Biochemist: The target is an RNase H type-1 domain-containing protein from Zophobas morio: MNDNNSKGRADIDIYVDSAKTDSGSGAGIYSEQLNAQISVPLGTHTSVLQTELMGIMLGARIVAEREIGNKSIRILTDSKSALLALDSYMVRSGLVWECRQTLRYVTQRNSVELCWLKGHSGNEGNERTEEMAKRVARMRF

The starting design is a 75-residue minibinder: PEDTVTIQQLLAVFDYLSPERGRRALRAAIREYGSPAAGIRAVVAELARADDFFPRLRRSYPDYSEAELRRILGL

Backbone model:
């Protein structure tokens, strides 16, 4: 079954997205099953790679912090470049290292997949997460 | 699904290859196969042919046998 939007094949779906605007950047995650709706403003000096990595990191961190185990989990993104961010020296090595360790911890306890959505697919979770990331990206501090 | 991989497949590439080699291999494979998931799967399959791939991978996953790791990696 290849329809991951209509019935919720995995136990937990976590939508991640990021946004850049003229005012700054933001990242967000949304998961109905976790009752999680989190966004973080990333300021004006965050690179594209850092922004995309933060989205994945937020998703993985929630799973780890809630000590979730024995679940099937999908992390859903529309960013093809997110892979390159996980091993990019252009992102500070501490963030890359933390993301990889968090993902390792989560995958030792759960079945975790990374799924690439086609952009602007009408998926409510992806659209909601995109709006959240855009809103916090515009925040001024 | 053609646009899905396990996180273990992704981490296996980065754990085995140096950062520069990992990025280069993934970029090339994604370009050749046209999707991130297909590219990652191709790289994992190639790396699994190396004699030291599973011994090194088991350092990160000491509780798994090679057979279990093959199933997890889709091999």
């Amino acid at each position: 079954m290849n329809d991951n939007n209509s019935k919720g094949r995995a136990d937990i779906d976590i939508y991640v997205d990021s946004a850049k605007t003229d005012s700054g950047s933001g990242a967000g995650i949304y998961s109905e099953q976790l009752n999680a709706q989190i966004s973080v403003p990333l300021g004006t000096h965050t690179s594209v790679l850092q922004t995309e990595l933060m989205g994945i990191m937020l998703g993985a961190r929630i799973v780890a912090e809630r000590e979730i185990g024995n679940k099937s989990i999908r992390i859903l993104t529309d960013s093809k470049s997110a892979l390159l961010a996980l091993d990019s020296y252009m992102v500070r090595s501490g963030l890359v290292w933390e993301c990889r360790q968090t993902l390792r911890y989560v995958t030792q306890r759960n079945s975790v997949e990374l799924c690439w959505l086609k952009g602007h697919s009408g998926n409510e979770g992806n659209e909601r997460t995109e709006e959240m990331a855009k809103r916090v990206a515009r925040m001024r501090f | 699904p053609e646009d899905t991989v396990t996180i273990q497949q992704l981490l296996a590439v980065f754990d085995y290859l140096s950062p520069e080699r990992g990025r280069r291999a993934l970029r090339a494979a994604i370009r050749e196969y046209g999707s991130p998931a297909a590219g990652i799967r191709a790289v994992v399959a190639e790396l699994a042919r190396a004699d030291d791939f599973f011994p090194r991978l088991r350092r990160s996953y000491p509780d798994y046998s090679e057979a279990e790791l093959r199933r997890i990696l889709g091999l």

Where do they meet?

Structural biologist: Every structure and binding effect here is inferred by computation, not observed. The binder's short strand pairs with the target strand carrying Leu114 and Trp116. Its first helix lies against target Leu83, Leu86, Asp87 and the helical stretch from Arg100 to Thr107.

Biochemist: What does Thr6→Tyr do, in the binder's strand?

Structural biologist: Predicted affinity falls. Thr6 only grazes target Val112 and Glu113, and the mutant has no reliable placement, so contacts don't explain the loss. The starting design remains our reference, the best so far.

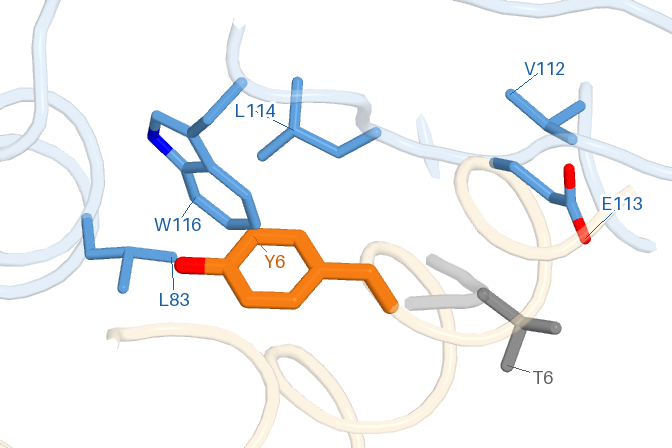
Thr6→Tyr is overlaid on the reference pose near target Val112 and Glu113, with the old side chain gray, the new one orange and target residues blue. In every panel, a dashed line is a polar contact in that particular model; the text counts only contacts that most of the models share.

Biochemist: And Asp15→Ser, in the first helix?

Structural biologist: It is predicted to impair binding severely. Asp15 forms a salt bridge with target Arg104, and the mutant cannot be docked with confidence. Serine is uncharged, so losing that pairing is the likely cause.

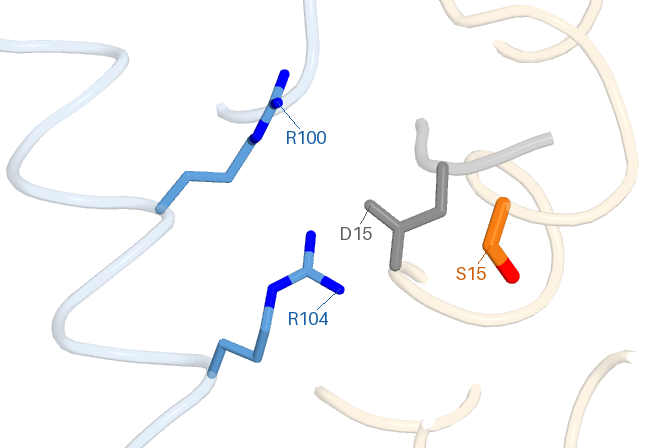
Asp15→Ser is shown with target Arg100 and Arg104.

Biochemist: What about Ala37→Met, in the third helix?

Structural biologist: Predicted affinity hardly moves. Methionine rests against target Trp116, which alanine only brushes, and binder Tyr61 and Tyr64 gain hydrogen bonds to target Thr107. But binder Pro36 loses its contact with Trp116, so the changes may cancel. The reference stays.

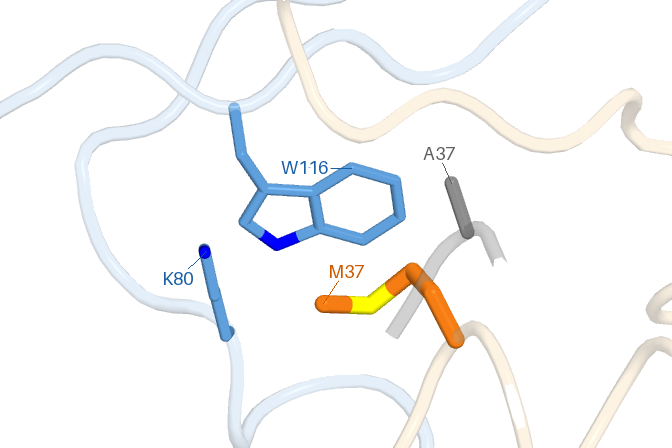
Ala37→Met is shown with target Lys80 and Trp116.

Biochemist: How does Pro1→Thr + Gln8→Asn + Pro19→Val fare?

Structural biologist: It is expected to be a much weaker binder, with no dependable pose. Both prolines make little or no contact, whereas Gln8 hydrogen-bonds to the backbone of target Thr107. The shorter asparagine might not reach, but no substitution is isolated here.

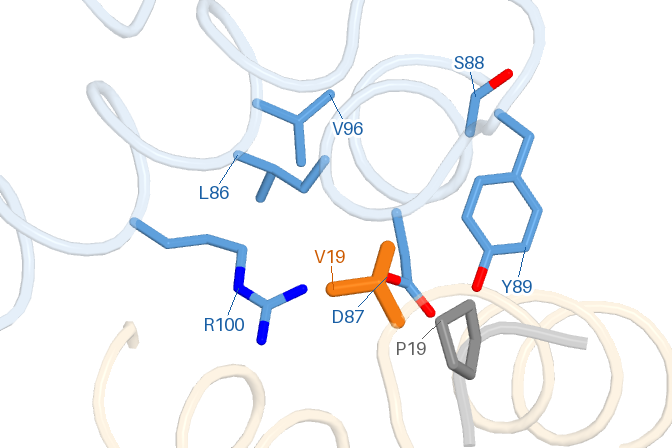
Pro19→Val is overlaid on the reference pose near target Asp87 and Tyr89.

Biochemist: Tyr61→Arg, in a binder loop?

Structural biologist: Predicted binding is essentially unchanged. Tyrosine lies against target Gln108, while arginine sits near the like-charged target Arg104. That looks unfavorable, so perhaps solvent screens the repulsion. It isn't carried forward.

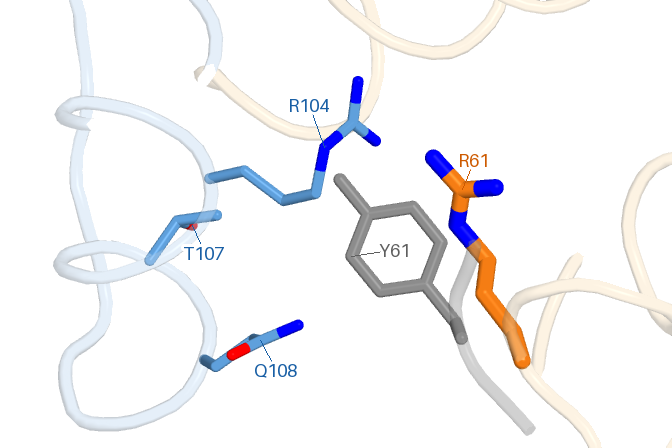
Tyr61→Arg is shown with target Arg104, Thr107 and Gln108.

Biochemist: What happens with Leu11→Trp, in the first helix?

Structural biologist: It is predicted to destabilize the complex. Leu11 nestles among target Arg100, Leu103 and Arg104, where the arginines' aliphatic stems can provide nonpolar surface. The mutant's placement is uncertain, but tryptophan's double ring may be too bulky.

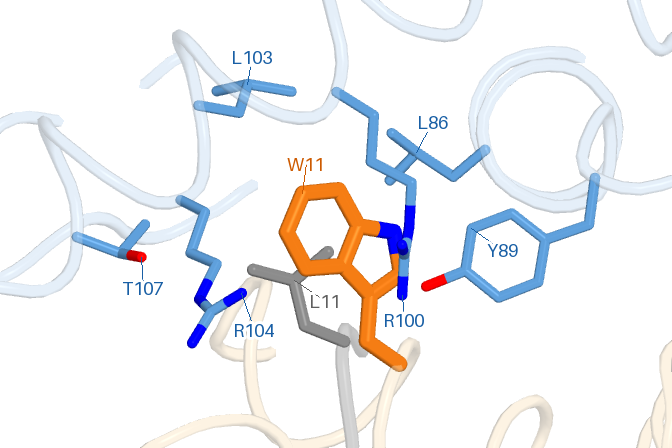
Leu11→Trp is shown with target Arg100, Leu103 and Arg104.

Biochemist: And Asp15→Gly + Glu20→Lys + Pro36→Leu?

Structural biologist: Predicted affinity falls steeply, and no convincing pose emerges. Asp15's salt bridge is removed again, which could suffice. Yet Pro36 also contacts target Lys80, Leu83 and Trp116, and Glu20 skims target Tyr89, so the blame can't be divided.

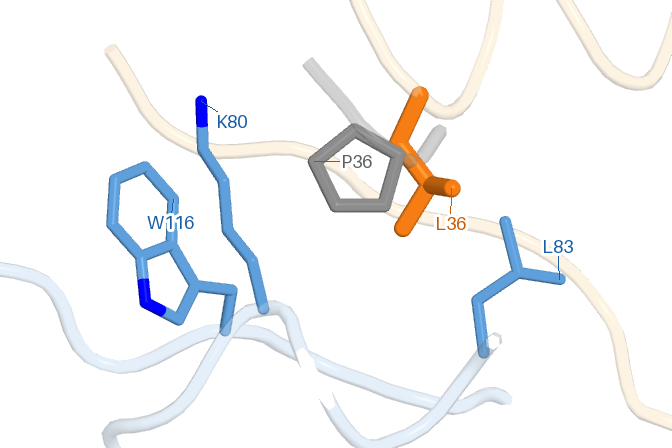
Pro36→Leu is shown with target Lys80, Leu83 and Trp116.

Biochemist: What does Phe14→Glu do, in the first helix?

Structural biologist: Predicted affinity rises. Phenylalanine lies against target Leu86, Asp87 and Arg100, whereas glutamate forms a salt bridge with Arg100. Binder Gln8 and Tyr64 also gain hydrogen bonds to the target backbone. Together these apparently outweigh some lost packing and the nearby negative charge of Asp87. This becomes the reference.

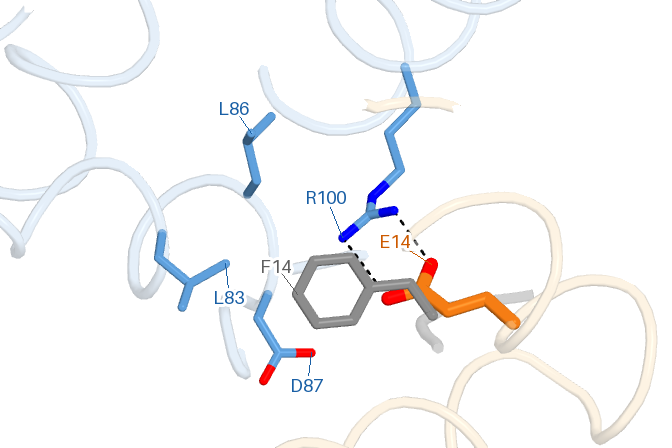
Phe14→Glu is shown with target Leu86, Asp87 and Arg100.

Biochemist: On that background, what about the loop substitution Tyr64→Met?

Structural biologist: The mutant is expected to be a weaker binder. Tyr64 hydrogen-bonds to the backbone of target Thr107 and Asn110 and leans on Gln108. Methionine has no hydroxyl and makes only glancing contact, which probably explains the cost in this setting.

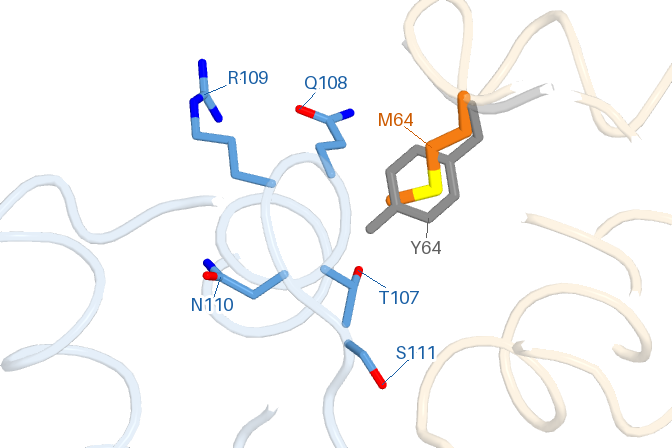
Tyr64→Met is shown with target Thr107, Gln108 and Asn110.

Biochemist: Val5→Ile, in the strand?

Structural biologist: Predicted affinity holds about level. Both β-branched residues pair through their backbone with target Leu114 and touch Trp116. Isoleucine also reaches target Leu83, but binder Leu10 loses that contact, seemingly an even trade. Valine stays.

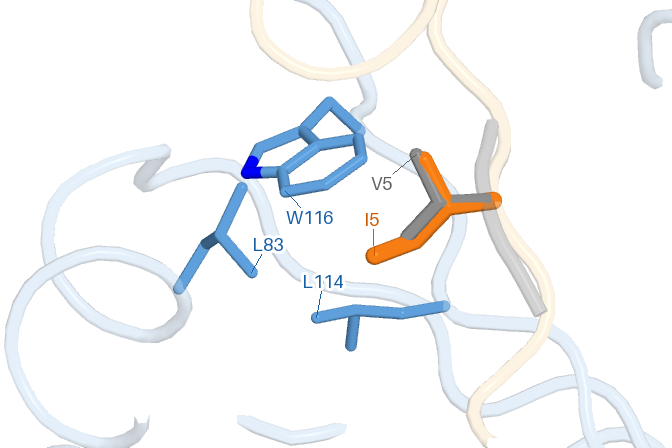
Val5→Ile is shown with target Leu83, Leu114 and Trp116.

Biochemist: How about Thr6→Ser + Pro36→Gln + Tyr64→Met?

Structural biologist: That is predicted to destabilize the complex greatly, leaving no trustworthy pose. It removes Tyr64's hydrogen bonds, replaces the proline against target Leu83 with a polar residue, and takes a β-branched residue from the strand. Any could contribute.

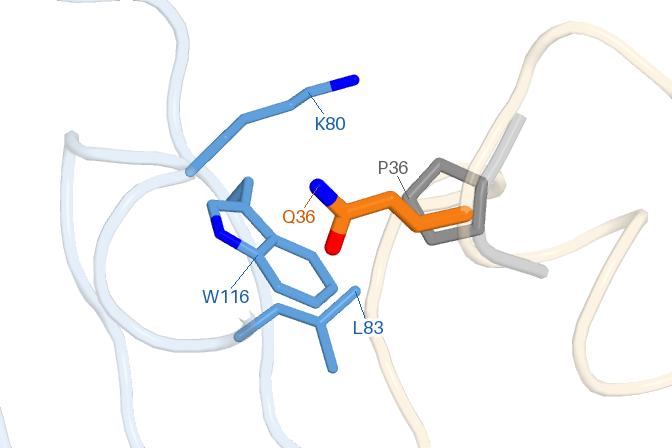
Pro36→Gln is overlaid on the reference pose near target Lys80, Leu83 and Trp116.

Biochemist: And Asp3→Asn, just before the strand?

Structural biologist: It is predicted to improve binding. Asparagine keeps the backbone pairing and packing with target Trp116 and adds a side-chain hydrogen bond to that residue's backbone. Its amide can donate a hydrogen bond, unlike aspartate's carboxylate, which may be the advantage. Binder Gln8 also gains a bond to target Val112's backbone, and binder Ile72 meets target Ser111. This is the new reference.

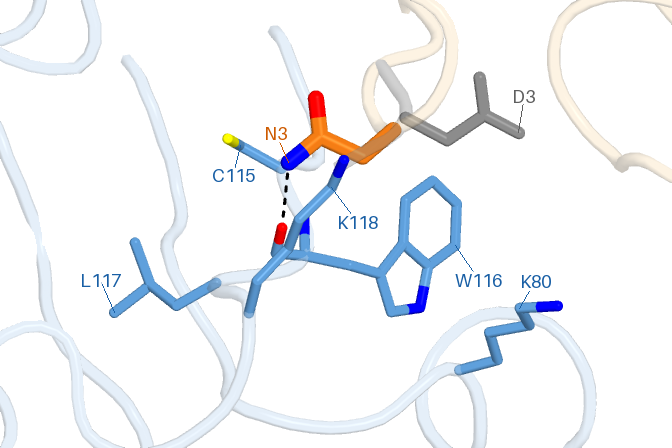
Asp3→Asn is shown with target Cys115, Trp116 and Leu117.

Biochemist: What does Thr6→Asn do?

Structural biologist: Predicted affinity falls sharply, with no well-defined pose. Threonine's faint contacts again offer no explanation. Every replacement tried lacks its β-branching, so it may help hold the strand in shape.

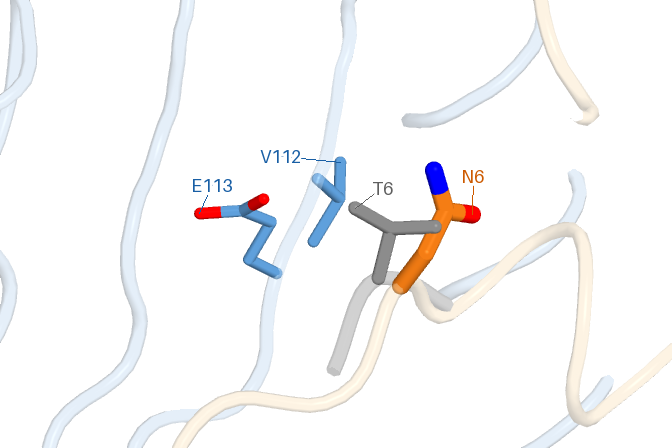
Thr6→Asn is shown with target Val112 and Glu113.

Biochemist: Ile72→Ala, in the binder's fifth helix?

Structural biologist: This is predicted to impair binding. Alanine seems too short to keep isoleucine's contact with target Ser111. The hydrogen bonds shift too: binder Gln8 and Tyr64 release target Asn110, and Gln8 releases Val112, while new bonds form to Thr107. Ile72 may help seat this region.

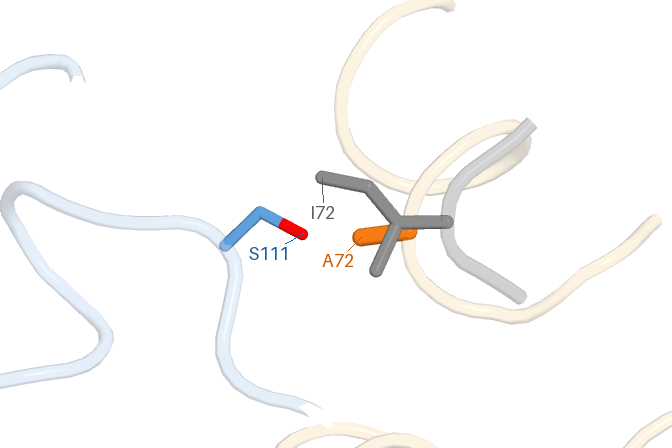
Ile72→Ala is shown with target Ser111.

Biochemist: What about Val5→Phe + Glu14→Asp + Pro62→Gly?

Structural biologist: A far weaker binder is expected, and its placement is unresolved. Phenylalanine could crowd target Trp116, aspartate might fall short of target Arg100, and glycine could loosen the loop beside target Gln108. This mutant can't separate those possibilities.

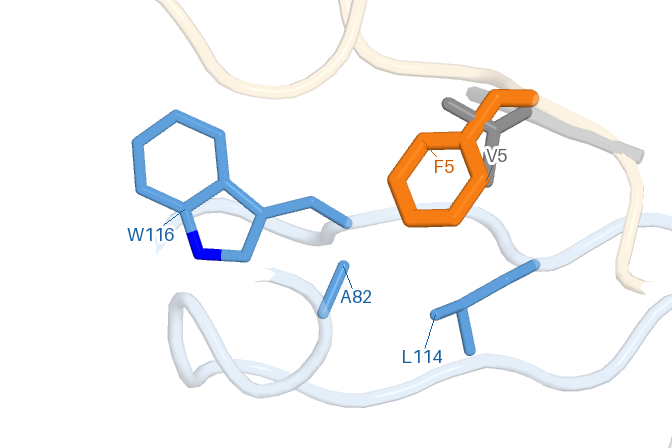
Val5→Phe is shown with target Ala82, Leu114 and Trp116.

Biochemist: And Leu11→Phe + Asp63→Tyr + Tyr64→Met?

Structural biologist: Together they are predicted to stabilize the complex, and they become the reference. Leu11 by now touches only target Arg104, while phenylalanine spans Arg100, Leu103 and Arg104. Tyr63 lies against target Arg109, where aspartate has no lasting contact. Met64 trades tyrosine's hydrogen bonds for packing against Arg109 and Asn110. Binder Glu14 adds a salt bridge to Arg104, and binder Thr4 and Gln8 gain hydrogen bonds to target Glu113 and Thr107, respectively.

Biochemist: Yet Tyr64→Met alone lowers predicted affinity.

Structural biologist: On an earlier reference, yes. Its partners may compensate for it or reposition it, so the credit belongs to the combination.

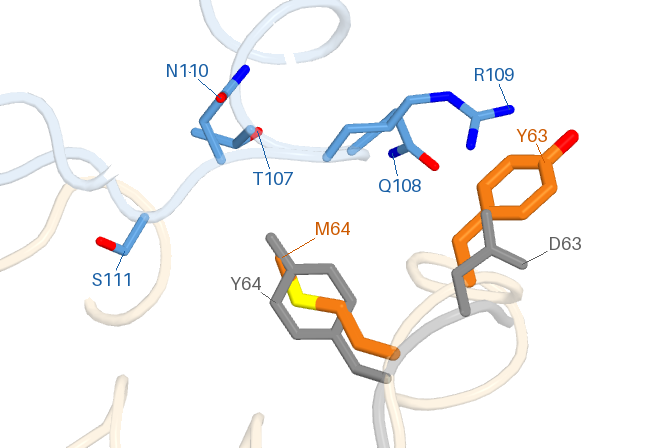
Asp63→Tyr and Tyr64→Met are shown with target Gln108, Arg109 and Asn110.

Biochemist: How does Ile7→Met + Phe11→Met + Met64→Leu fare?

Structural biologist: Predicted affinity falls substantially. Met7 keeps isoleucine's contacts with target Leu103, Thr107 and Val112 and extends to Tyr89 and Leu114. However, Met11 exchanges target Arg100 for Thr107, and Leu64 has no steady partner. Binder Thr4 and Gln8 lose hydrogen bonds, and binder Leu10 leaves target Leu83. Extra reach evidently doesn't guarantee a better fit, though no substitution can be singled out.

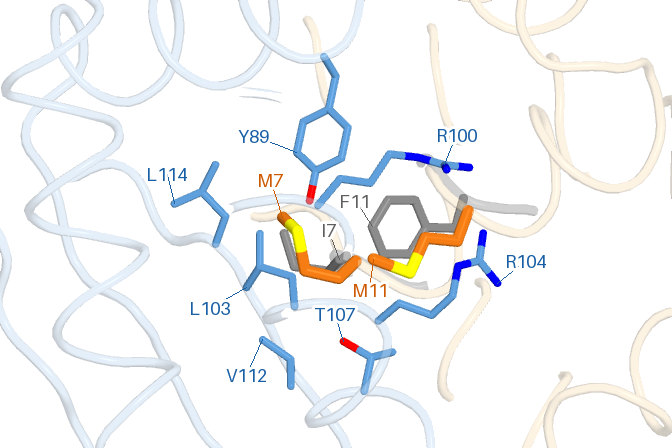
Ile7→Met and Phe11→Met are shown with target Tyr89, Arg100, Leu103 and Thr107.

Biochemist: Which design is best overall?

Structural biologist: The one carrying Asp3→Asn + Leu11→Phe + Phe14→Glu + Asp63→Tyr + Tyr64→Met. It is expected to be a much stronger binder than the start, and its interface is confidently modelled: PENTVTIQQLFAVEDYLSPERGRRALRAAIREYGSPAAGIRAVVAELARADDFFPRLRRSYPYMSEAELRRILGL

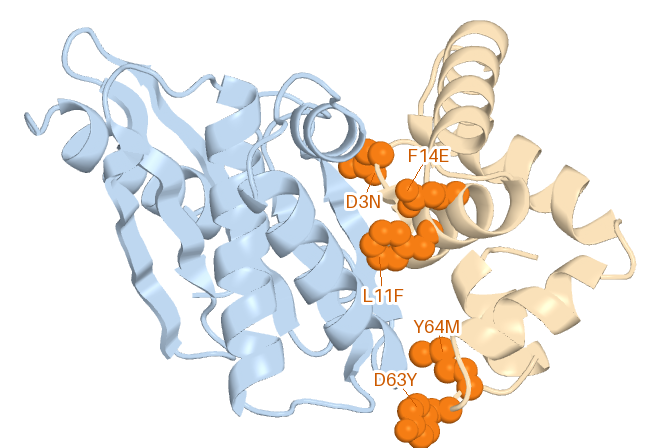
The whole final complex is shown with the target pale blue, the binder pale orange and side chains that differ from the start as orange spheres.

Biochemist: So what does this target want from a binder?

Structural biologist: The predictions favor a strand paired with target Leu114 and Trp116, with an amide at binder position 3, valine or isoleucine at 5, and threonine at 6. In the first helix they favor the acidic Glu14 and Asp15, facing target Arg100 and Arg104.

The best model also has nonpolar Ile7 and Phe11 against target Leu103, Leu10 and Pro36 against target Leu83, and Gln8 bonding to the target backbone, though their individual contributions are less certain. Farther along, the predictions favor a sizeable nonpolar residue at 72, and Tyr63 with Met64 beside target Arg109 when accompanied by Phe11.

They argue against removing the charge at 15, replacing Thr6, putting tryptophan at 11, trimming Ile72 to alanine, or introducing Met64 alone.